The target was a bacterial protein of glycosyltransferase family 2, possibly a single domain of it, and the binder was a nanobody of 116 residues.

Target sequence: MKTLTIFTPSYNRAYCLHKCYESLCKQSYKDFDWLIIDDGSTDNTKELVEKWCTRNNGFSIRYIYKNNGGLHTAYNAAIENIETELSMCIDSDDYVPDDGVEKILKFWHKYGSDEYAGIVGLD

Starting nanobody: EVQLVESGGGLVQAGGSLRLFCAASGFILSDESVAWLRQAPGKRREWVALIYESDETDYADSVKDRFTISRDNAKNTVSLQMNSLKPEDTAIYFCARYGKDDKDLWGQGTQVTVSS

The predicted pose of the binder on its target:
Amino acid sequence: MKTLTIFTPSYNRAYCLHKCYESLCKQSYKDFDWLIIDDGSTDNTKELVEKWCTRNNGFSIRYIYKNNGGLHTAYNAAIENIETELSMCIDSDDYVPDDGVEKILKFWHKYGSDEYAGIVGLD
Amino acid sequence: EVQLVESGGGLVQAGGSLRLFCAASGFILSDESVAWLRQAPGKRREWVALIYESDETDYADSVKDRFTISRDNAKNTVSLQMNSLKPEDTAIYFCARYGKDDKDLWGQGTQVTVSS
């Protein structure tokens, strides 16, 4: 099981979601999976994500479609589907610096302990 | 200043072809991912074709095998060759570049009209 789940709520963002995808492909360290919560898109978001799922990305992509309910409902759906030790939200129109995952995990491995519960979001 | 400018749109009969160009000014487009998007009247904007930084490509199923995205680094352009055009391809076509610095660039768009 990977250490980190990166999750992305998305609604009608097929036009820009590839920015996030490419930044994840360029990560120096791939100890994560990507969870996309589609909050009821009517554009071709699903089609785009399915094409990425057929590629050898070095990380897995999970895609979950739900009826539109707003960002809060997409966040809740993500949390219900995360089993990894750590999780992090990345907006559908954003990206992760090339060493972002590496830095997060190095920080967690060095400072994470029974005395510290989880990691506060880095954004 | 930095800009993306689309060109090559126009009126064409069904079954015809057009070639669109996306030209960058004020910056170098090589190694950038570039998307062609379109928006038909009354419809949401959709992606049509992508060329990634790796030069790998993806196409929407509706245009696969009819459209080809390509890069010309010597001319600092990305183009979209559109063959076997259908009335359903009628839209304003945009190119977009998504930079690492959160400065996304979009052109003004070029109209493509396919008559039956």

Residues are numbered sequentially along each chain, not by an antibody scheme. The site spanned two helical stretches of the target, His18 to Lys26 and Glu47 to Trp52, and loop residues including Tyr15, Cys16, Asn44 and Arg55. All structures and binding effects were computed, and none was measured. Each mutant was compared with the parent sequence, meaning the best design up to that point.

## Mutant 1: position 52

Grafting tyrosine 52 to glutamate onto the parent sequence greatly loosened its predicted grip. This CDR2 tyrosine had packed against the target's Tyr21, Glu22 and Arg55 and hydrogen-bonded to its Trp52. The mutant could not be placed reliably, probably because it exchanged a broad ring for a negative charge beside Glu22.

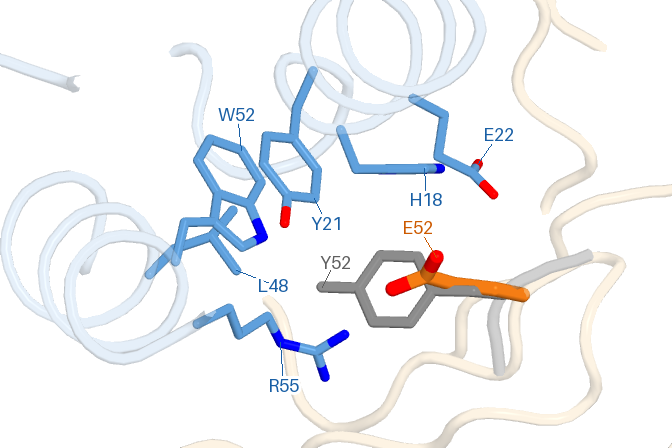
Tyrosine 52 to glutamate, overlaid on the parent's pose near target Tyr21, Glu22, Trp52 and Arg55, with the old side chain gray, the new one orange and target residues blue. Only one of the repeated predictions is pictured each time, with dashes for its possible hydrogen bonds; the text goes by what most predictions agree on, which may be fewer bonds.

## Mutant 2: position 102

With aspartate 102 to tyrosine, the modelled hold on the target was essentially unchanged. The CDR3 aspartate had no steady partner, whereas the tyrosine lay against the target's Tyr95. That added contact apparently counted for little.

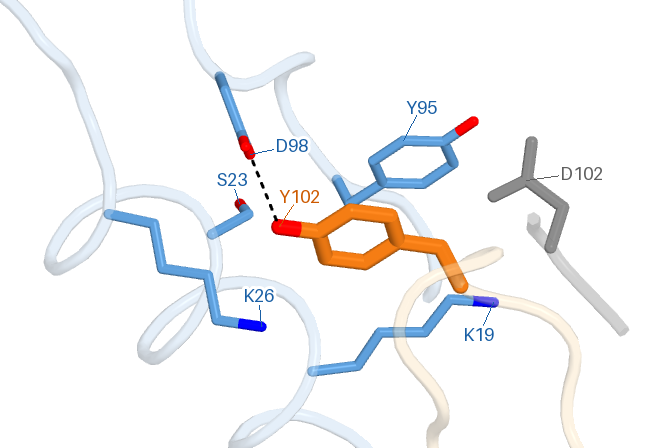
Aspartate 102 to tyrosine, with the old binder overlaid on the new pose, near target Lys19, Lys26 and Tyr95.

## Mutant 3: position 102

The aspartate 102 to glycine mutant was expected to bind on par with the parent sequence. Neither residue touched the target consistently, suggesting a dispensable side chain. A backbone hydrogen bond from binder Thr57 to target Arg55 disappeared without evident cost.

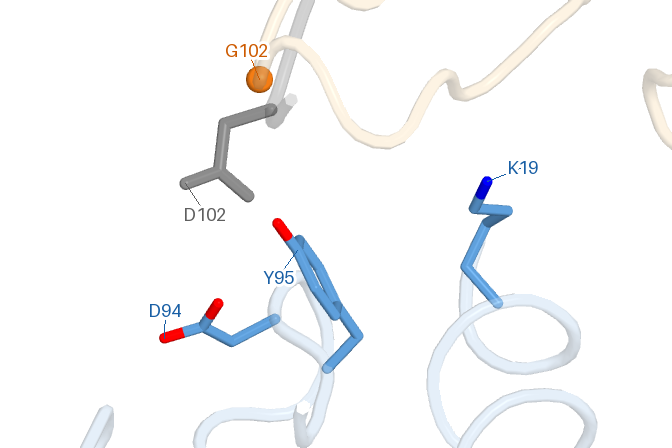
Aspartate 102 to glycine, with target Lys19, Asp94 and Tyr95.

## Mutant 4: position 101

Changing aspartate 101 to glutamine was neutral for predicted binding. This CDR3 position made no lasting contact before or after, so removing its charge presumably disturbed nothing at the interface.

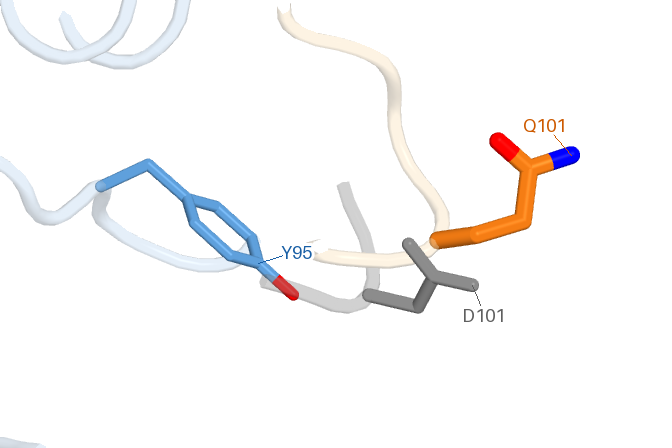
Aspartate 101 to glutamine, with target Tyr95.

## Mutant 5: position 50

Introducing leucine 50 to glycine sharply weakened the computed grip. The CDR2 leucine had rested on the target's His18, and without it no dependable pose emerged. Glycine probably left a cavity and may also have made the binder's strand too flexible.

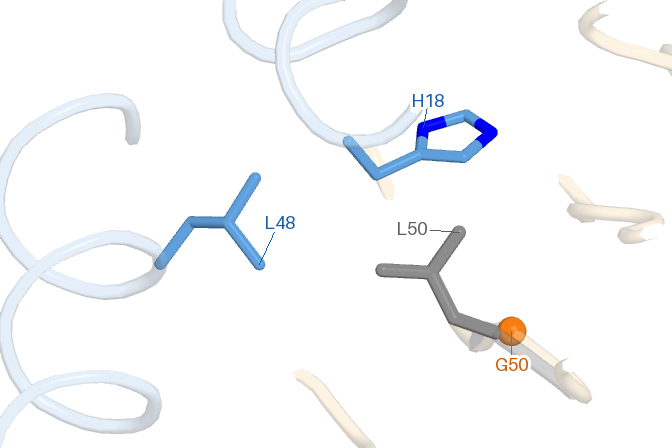
Leucine 50 to glycine, overlaid on the parent's pose, with target His18 and Leu48.

## Mutant 6: position 35

With alanine 35 to valine, the predicted hold tightened. The CDR1 alanine had only grazed the target's His18, while valine packed against it. Its two extra methyl groups likely filled spare room beside the ring. This mutant became the parent sequence.

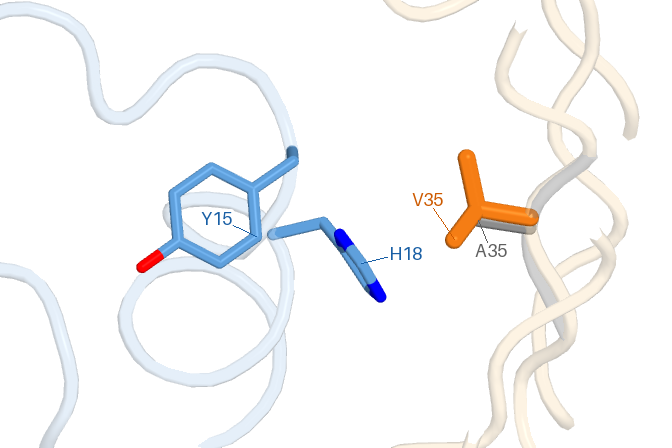
Alanine 35 to valine, with target Tyr15 and His18.

## Mutant 7: positions 102 and 104

The mutant combining aspartate 102 to threonine with aspartate 104 to glutamine was predicted to bind more weakly than the parent sequence. In CDR3, Thr102 removed a negative charge near the target's Asp94 and touched its Tyr95. Gln104 leaned on target Tyr15 but gave up the aspartate's salt bridge to Lys19. Since position 102 had tolerated other substitutions, the lost bridge was the likelier cause, although neither substitution was tested alone.

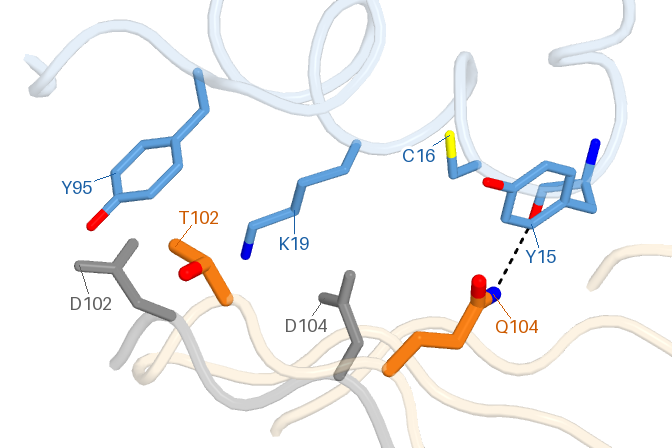
Aspartate 102 to threonine and aspartate 104 to glutamine, with target Tyr15, Lys19 and Tyr95.

## Mutant 8: position 98

The change of tyrosine 98 to threonine helped predicted binding. The CDR3 tyrosine had contacted the target's Tyr15, Cys16, His18 and Lys19, and threonine kept only Cys16 and Lys19. The lost contacts did not explain the gain. Perhaps a compact, branched side chain fitted more easily than a ring, and binder Asp102 also no longer sat close to the like-charged target Asp94. Thr98 was carried forward with Val35.

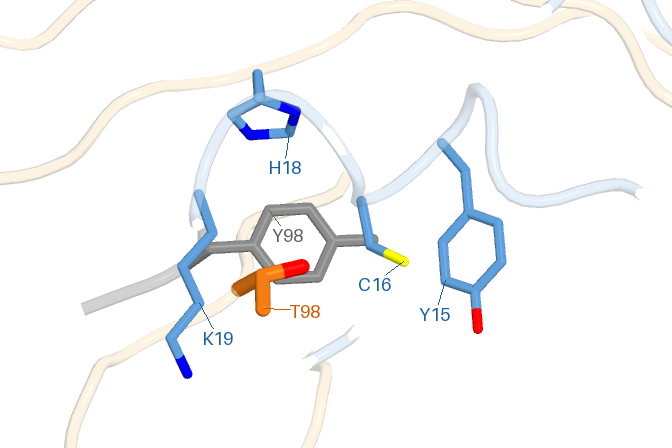
Tyrosine 98 to threonine, with target Tyr15, Cys16, His18 and Lys19.

## Mutant 9: position 59

Grafting tyrosine 59 to phenylalanine onto the parent sequence left its modelled grip about the same. This CDR2 residue hydrogen-bonded to target Lys51 through the backbone, which needed no ring hydroxyl. Binder Thr98 and Gly99 lost their contacts with target Lys19, with no apparent penalty. The substitution was not kept.

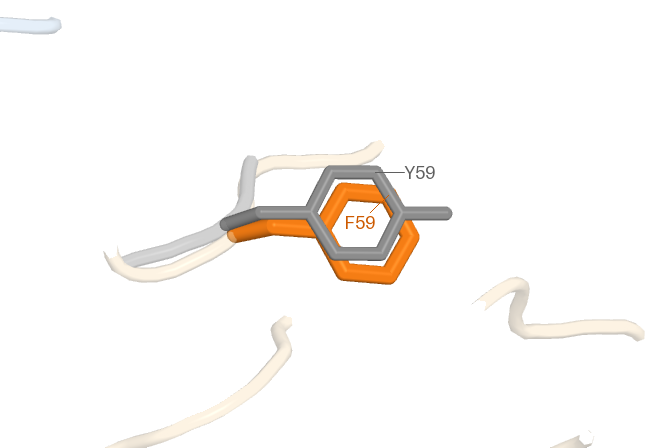
Tyrosine 59 to phenylalanine, with no target residue close enough to be drawn.

## Mutant 10: position 33

With serine 33 to threonine, the computed hold loosened. The CDR1 serine had hydrogen-bonded to the target's His18 and Glu22. Threonine pressed against both but bonded only to Glu22. Elsewhere, binder Trp47, Glu53 and Thr98 lost contacts with target Ala14, Glu22 and Lys19, respectively, suggesting that the extra methyl group nudged the surfaces out of register.

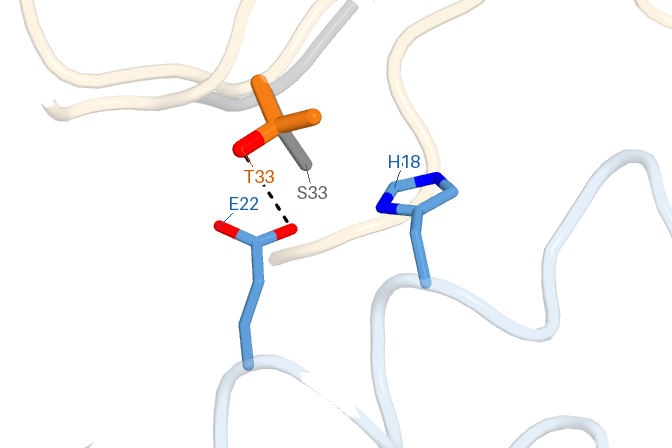
Serine 33 to threonine, with target His18 and Glu22.

## Mutant 11: positions 35 and 58

The mutant carrying valine 35 to aspartate and aspartate 58 to histidine was expected to bind far more weakly than the parent sequence, and its pose was uncertain. Val35 had covered the target's His18, while Asp58 in CDR2 had packed against target Lys51 and formed a salt bridge with Arg55. Either burying a charge or breaking that bridge could have been responsible.

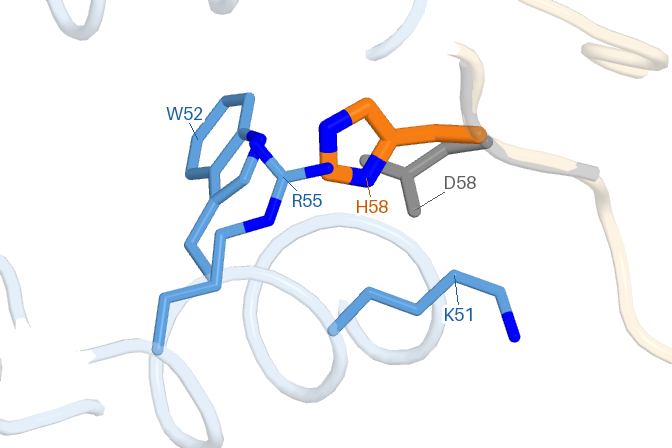
Aspartate 58 to histidine, overlaid on the parent's pose, with target Lys51, Trp52 and Arg55.

## Mutant 12: position 33

Changing serine 33 to aspartate hurt predicted binding severely. Aspartate still touched the target's His18, but both hydrogen bonds vanished and its negative charge sat next to target Glu22. Binder Val35 also came away from His18, and Trp47 and Glu53 each lost a contact. Repulsion probably added to the crowding suspected with threonine.

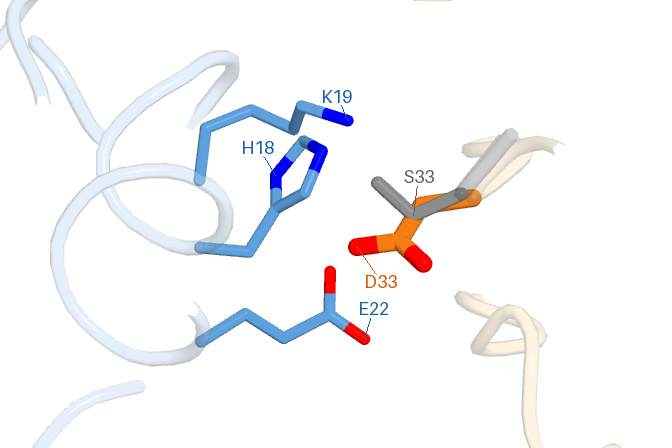
Serine 33 to aspartate, with target His18, Lys19 and Glu22.

## Mutant 13: position 100

Placing lysine 100 to arginine in the parent sequence made little difference to its predicted grip. The CDR3 lysine had been near the target's like-charged Lys26, whereas arginine lay on target Tyr95. As at position 102, reaching Tyr95 brought no clear benefit.

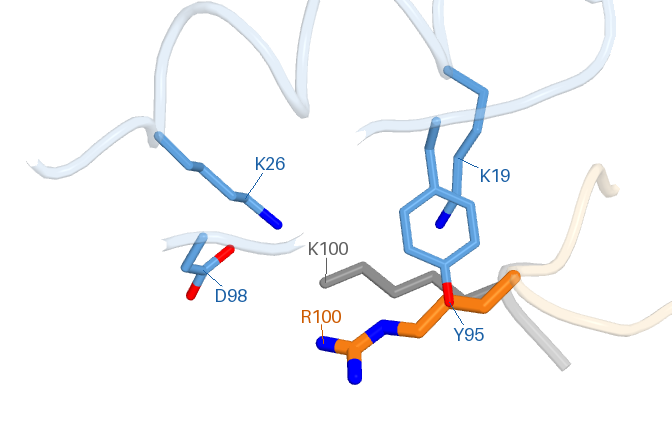
Lysine 100 to arginine, with target Lys19, Lys26 and Tyr95.

## Mutant 14: positions 52 and 59

With tyrosine 52 to valine and tyrosine 59 to glutamate, the modelled hold loosened drastically, and no trustworthy pose remained. Valine could neither reproduce the binder Tyr52 hydrogen bond to target Trp52 nor offer a ring to Glu22. Position 59 had bonded to target Lys51 only through the backbone, so losing Tyr52 was the stronger suspect, though Glu59 could have contributed.

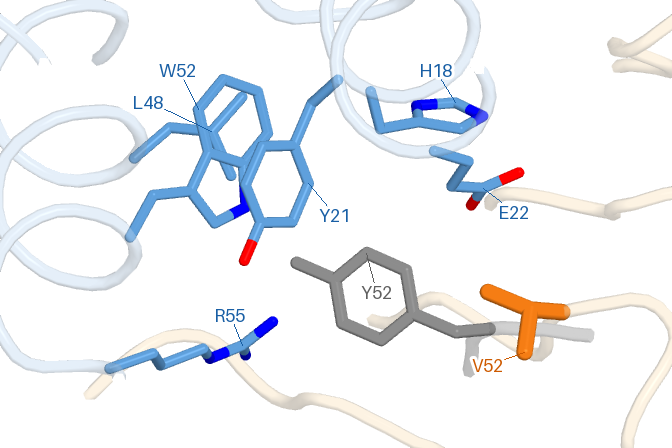
Tyrosine 52 to valine, with target Tyr21, Glu22, Trp52 and Arg55.

## Mutant 15: position 101

The aspartate 101 to asparagine mutant was predicted to bind about as well as the parent sequence. Aspartate had merely brushed the target's Tyr95, and asparagine found no regular partner. Like the earlier glutamine, it suggested that this charge mattered little.

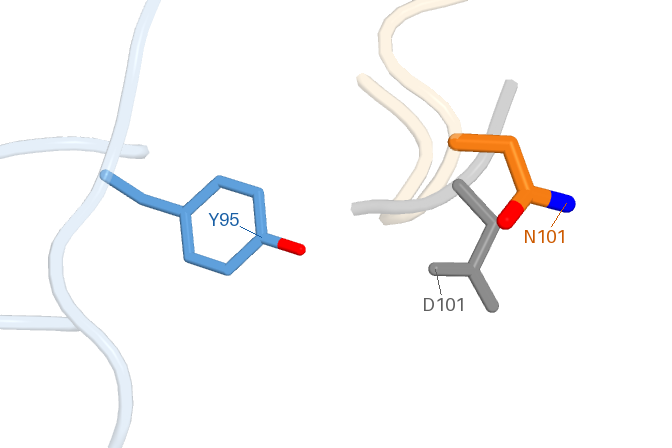
Aspartate 101 to asparagine, with target Tyr95.

## Mutant 16: positions 59 and 98

Pairing tyrosine 59 to phenylalanine with threonine 98 to isoleucine helped computed binding. Phe59 kept the backbone bond to target Lys51, and binder Thr57 regained its bond to target Arg55. Ile98 retained the target's Cys16 and Lys19 and also reached Tyr15 and His18. Because Phe59 alone had been neutral in the same parent sequence, isoleucine probably supplied the gain, combining threonine's branched shape with tyrosine's coverage. Both substitutions were carried forward.

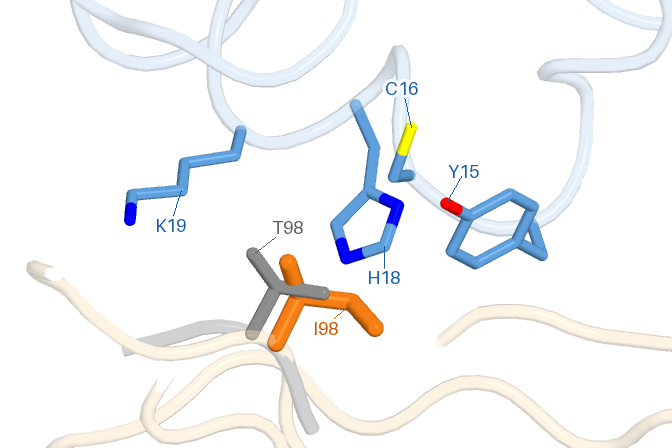
Threonine 98 to isoleucine, with target Tyr15, Cys16, His18 and Lys19.

## Mutant 17: positions 52 and 59

Grafting tyrosine 52 to glutamate and phenylalanine 59 to tyrosine onto the parent sequence greatly loosened its predicted grip, leaving no credible pose. The binder lost the ring that had packed against target Tyr21 and Glu22 and the hydroxyl that had bonded to target Trp52. Tyrosine and phenylalanine had been interchangeable at position 59, both bonding to target Lys51, while Glu52 had already been damaging alone and was the probable cause.

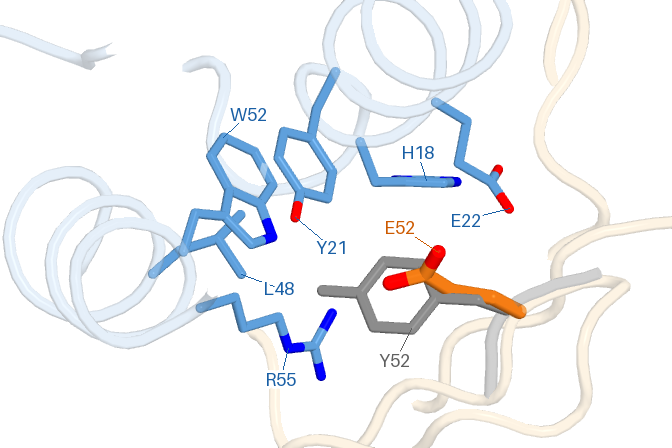
Tyrosine 52 to glutamate, overlaid on the parent's pose, with target Tyr21, Glu22, Trp52 and Arg55.

## What the predictions favored

The best design overall was mutant 16, which carried alanine 35 to valine, tyrosine 59 to phenylalanine and tyrosine 98 to isoleucine. It had a confidently modelled interface and was predicted to bind far better than the starting nanobody.

Final sequence: EVQLVESGGGLVQAGGSLRLFCAASGFILSDESVVWLRQAPGKRREWVALIYESDETDFADSVKDRFTISRDNAKNTVSLQMNSLKPEDTAIYFCARIGKDDKDLWGQGTQVTVSS

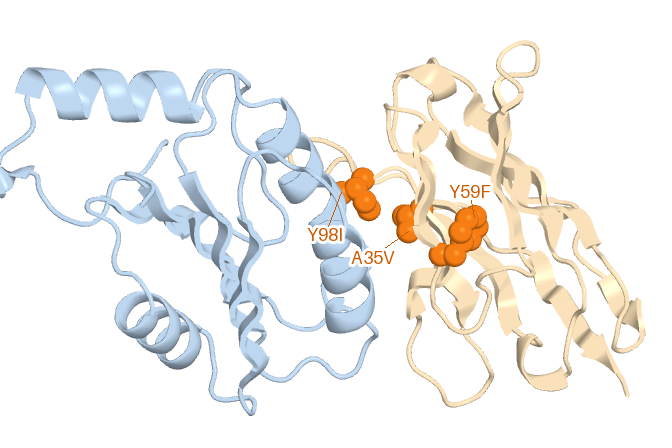
The final complex, with the target pale blue, the binder pale orange and side chains that differ from the start as orange spheres.

The predictions favored branched hydrophobic side chains around the target's His18, supplied by binder Val35, Leu50 and Ile98. Facing target Glu22, they favored a small, neutral hydrogen-bonding serine at position 33 and a tyrosine at 52 that also reached target Trp52.

Binder Asp58 and probably Asp104 were worth keeping as acidic partners for target Arg55 and Lys19, although neither was varied alone and the Asp104 bridge was absent from the final model. Other contacts persisted but went untested: binder Leu37 and Trp106 on target Tyr15, Trp47 on Asn44, Leu48 and Lys51, and salt bridges from Glu53 to Lys26 and Asp61 to Lys51.

Binder positions 100 to 102 offered little, and position 59 accepted either tyrosine or phenylalanine. The predictions argued against placing an acid at position 33 or 52 beside target Glu22, enlarging Ser33, or stripping away the side chain of Leu50 or the ring of Tyr52.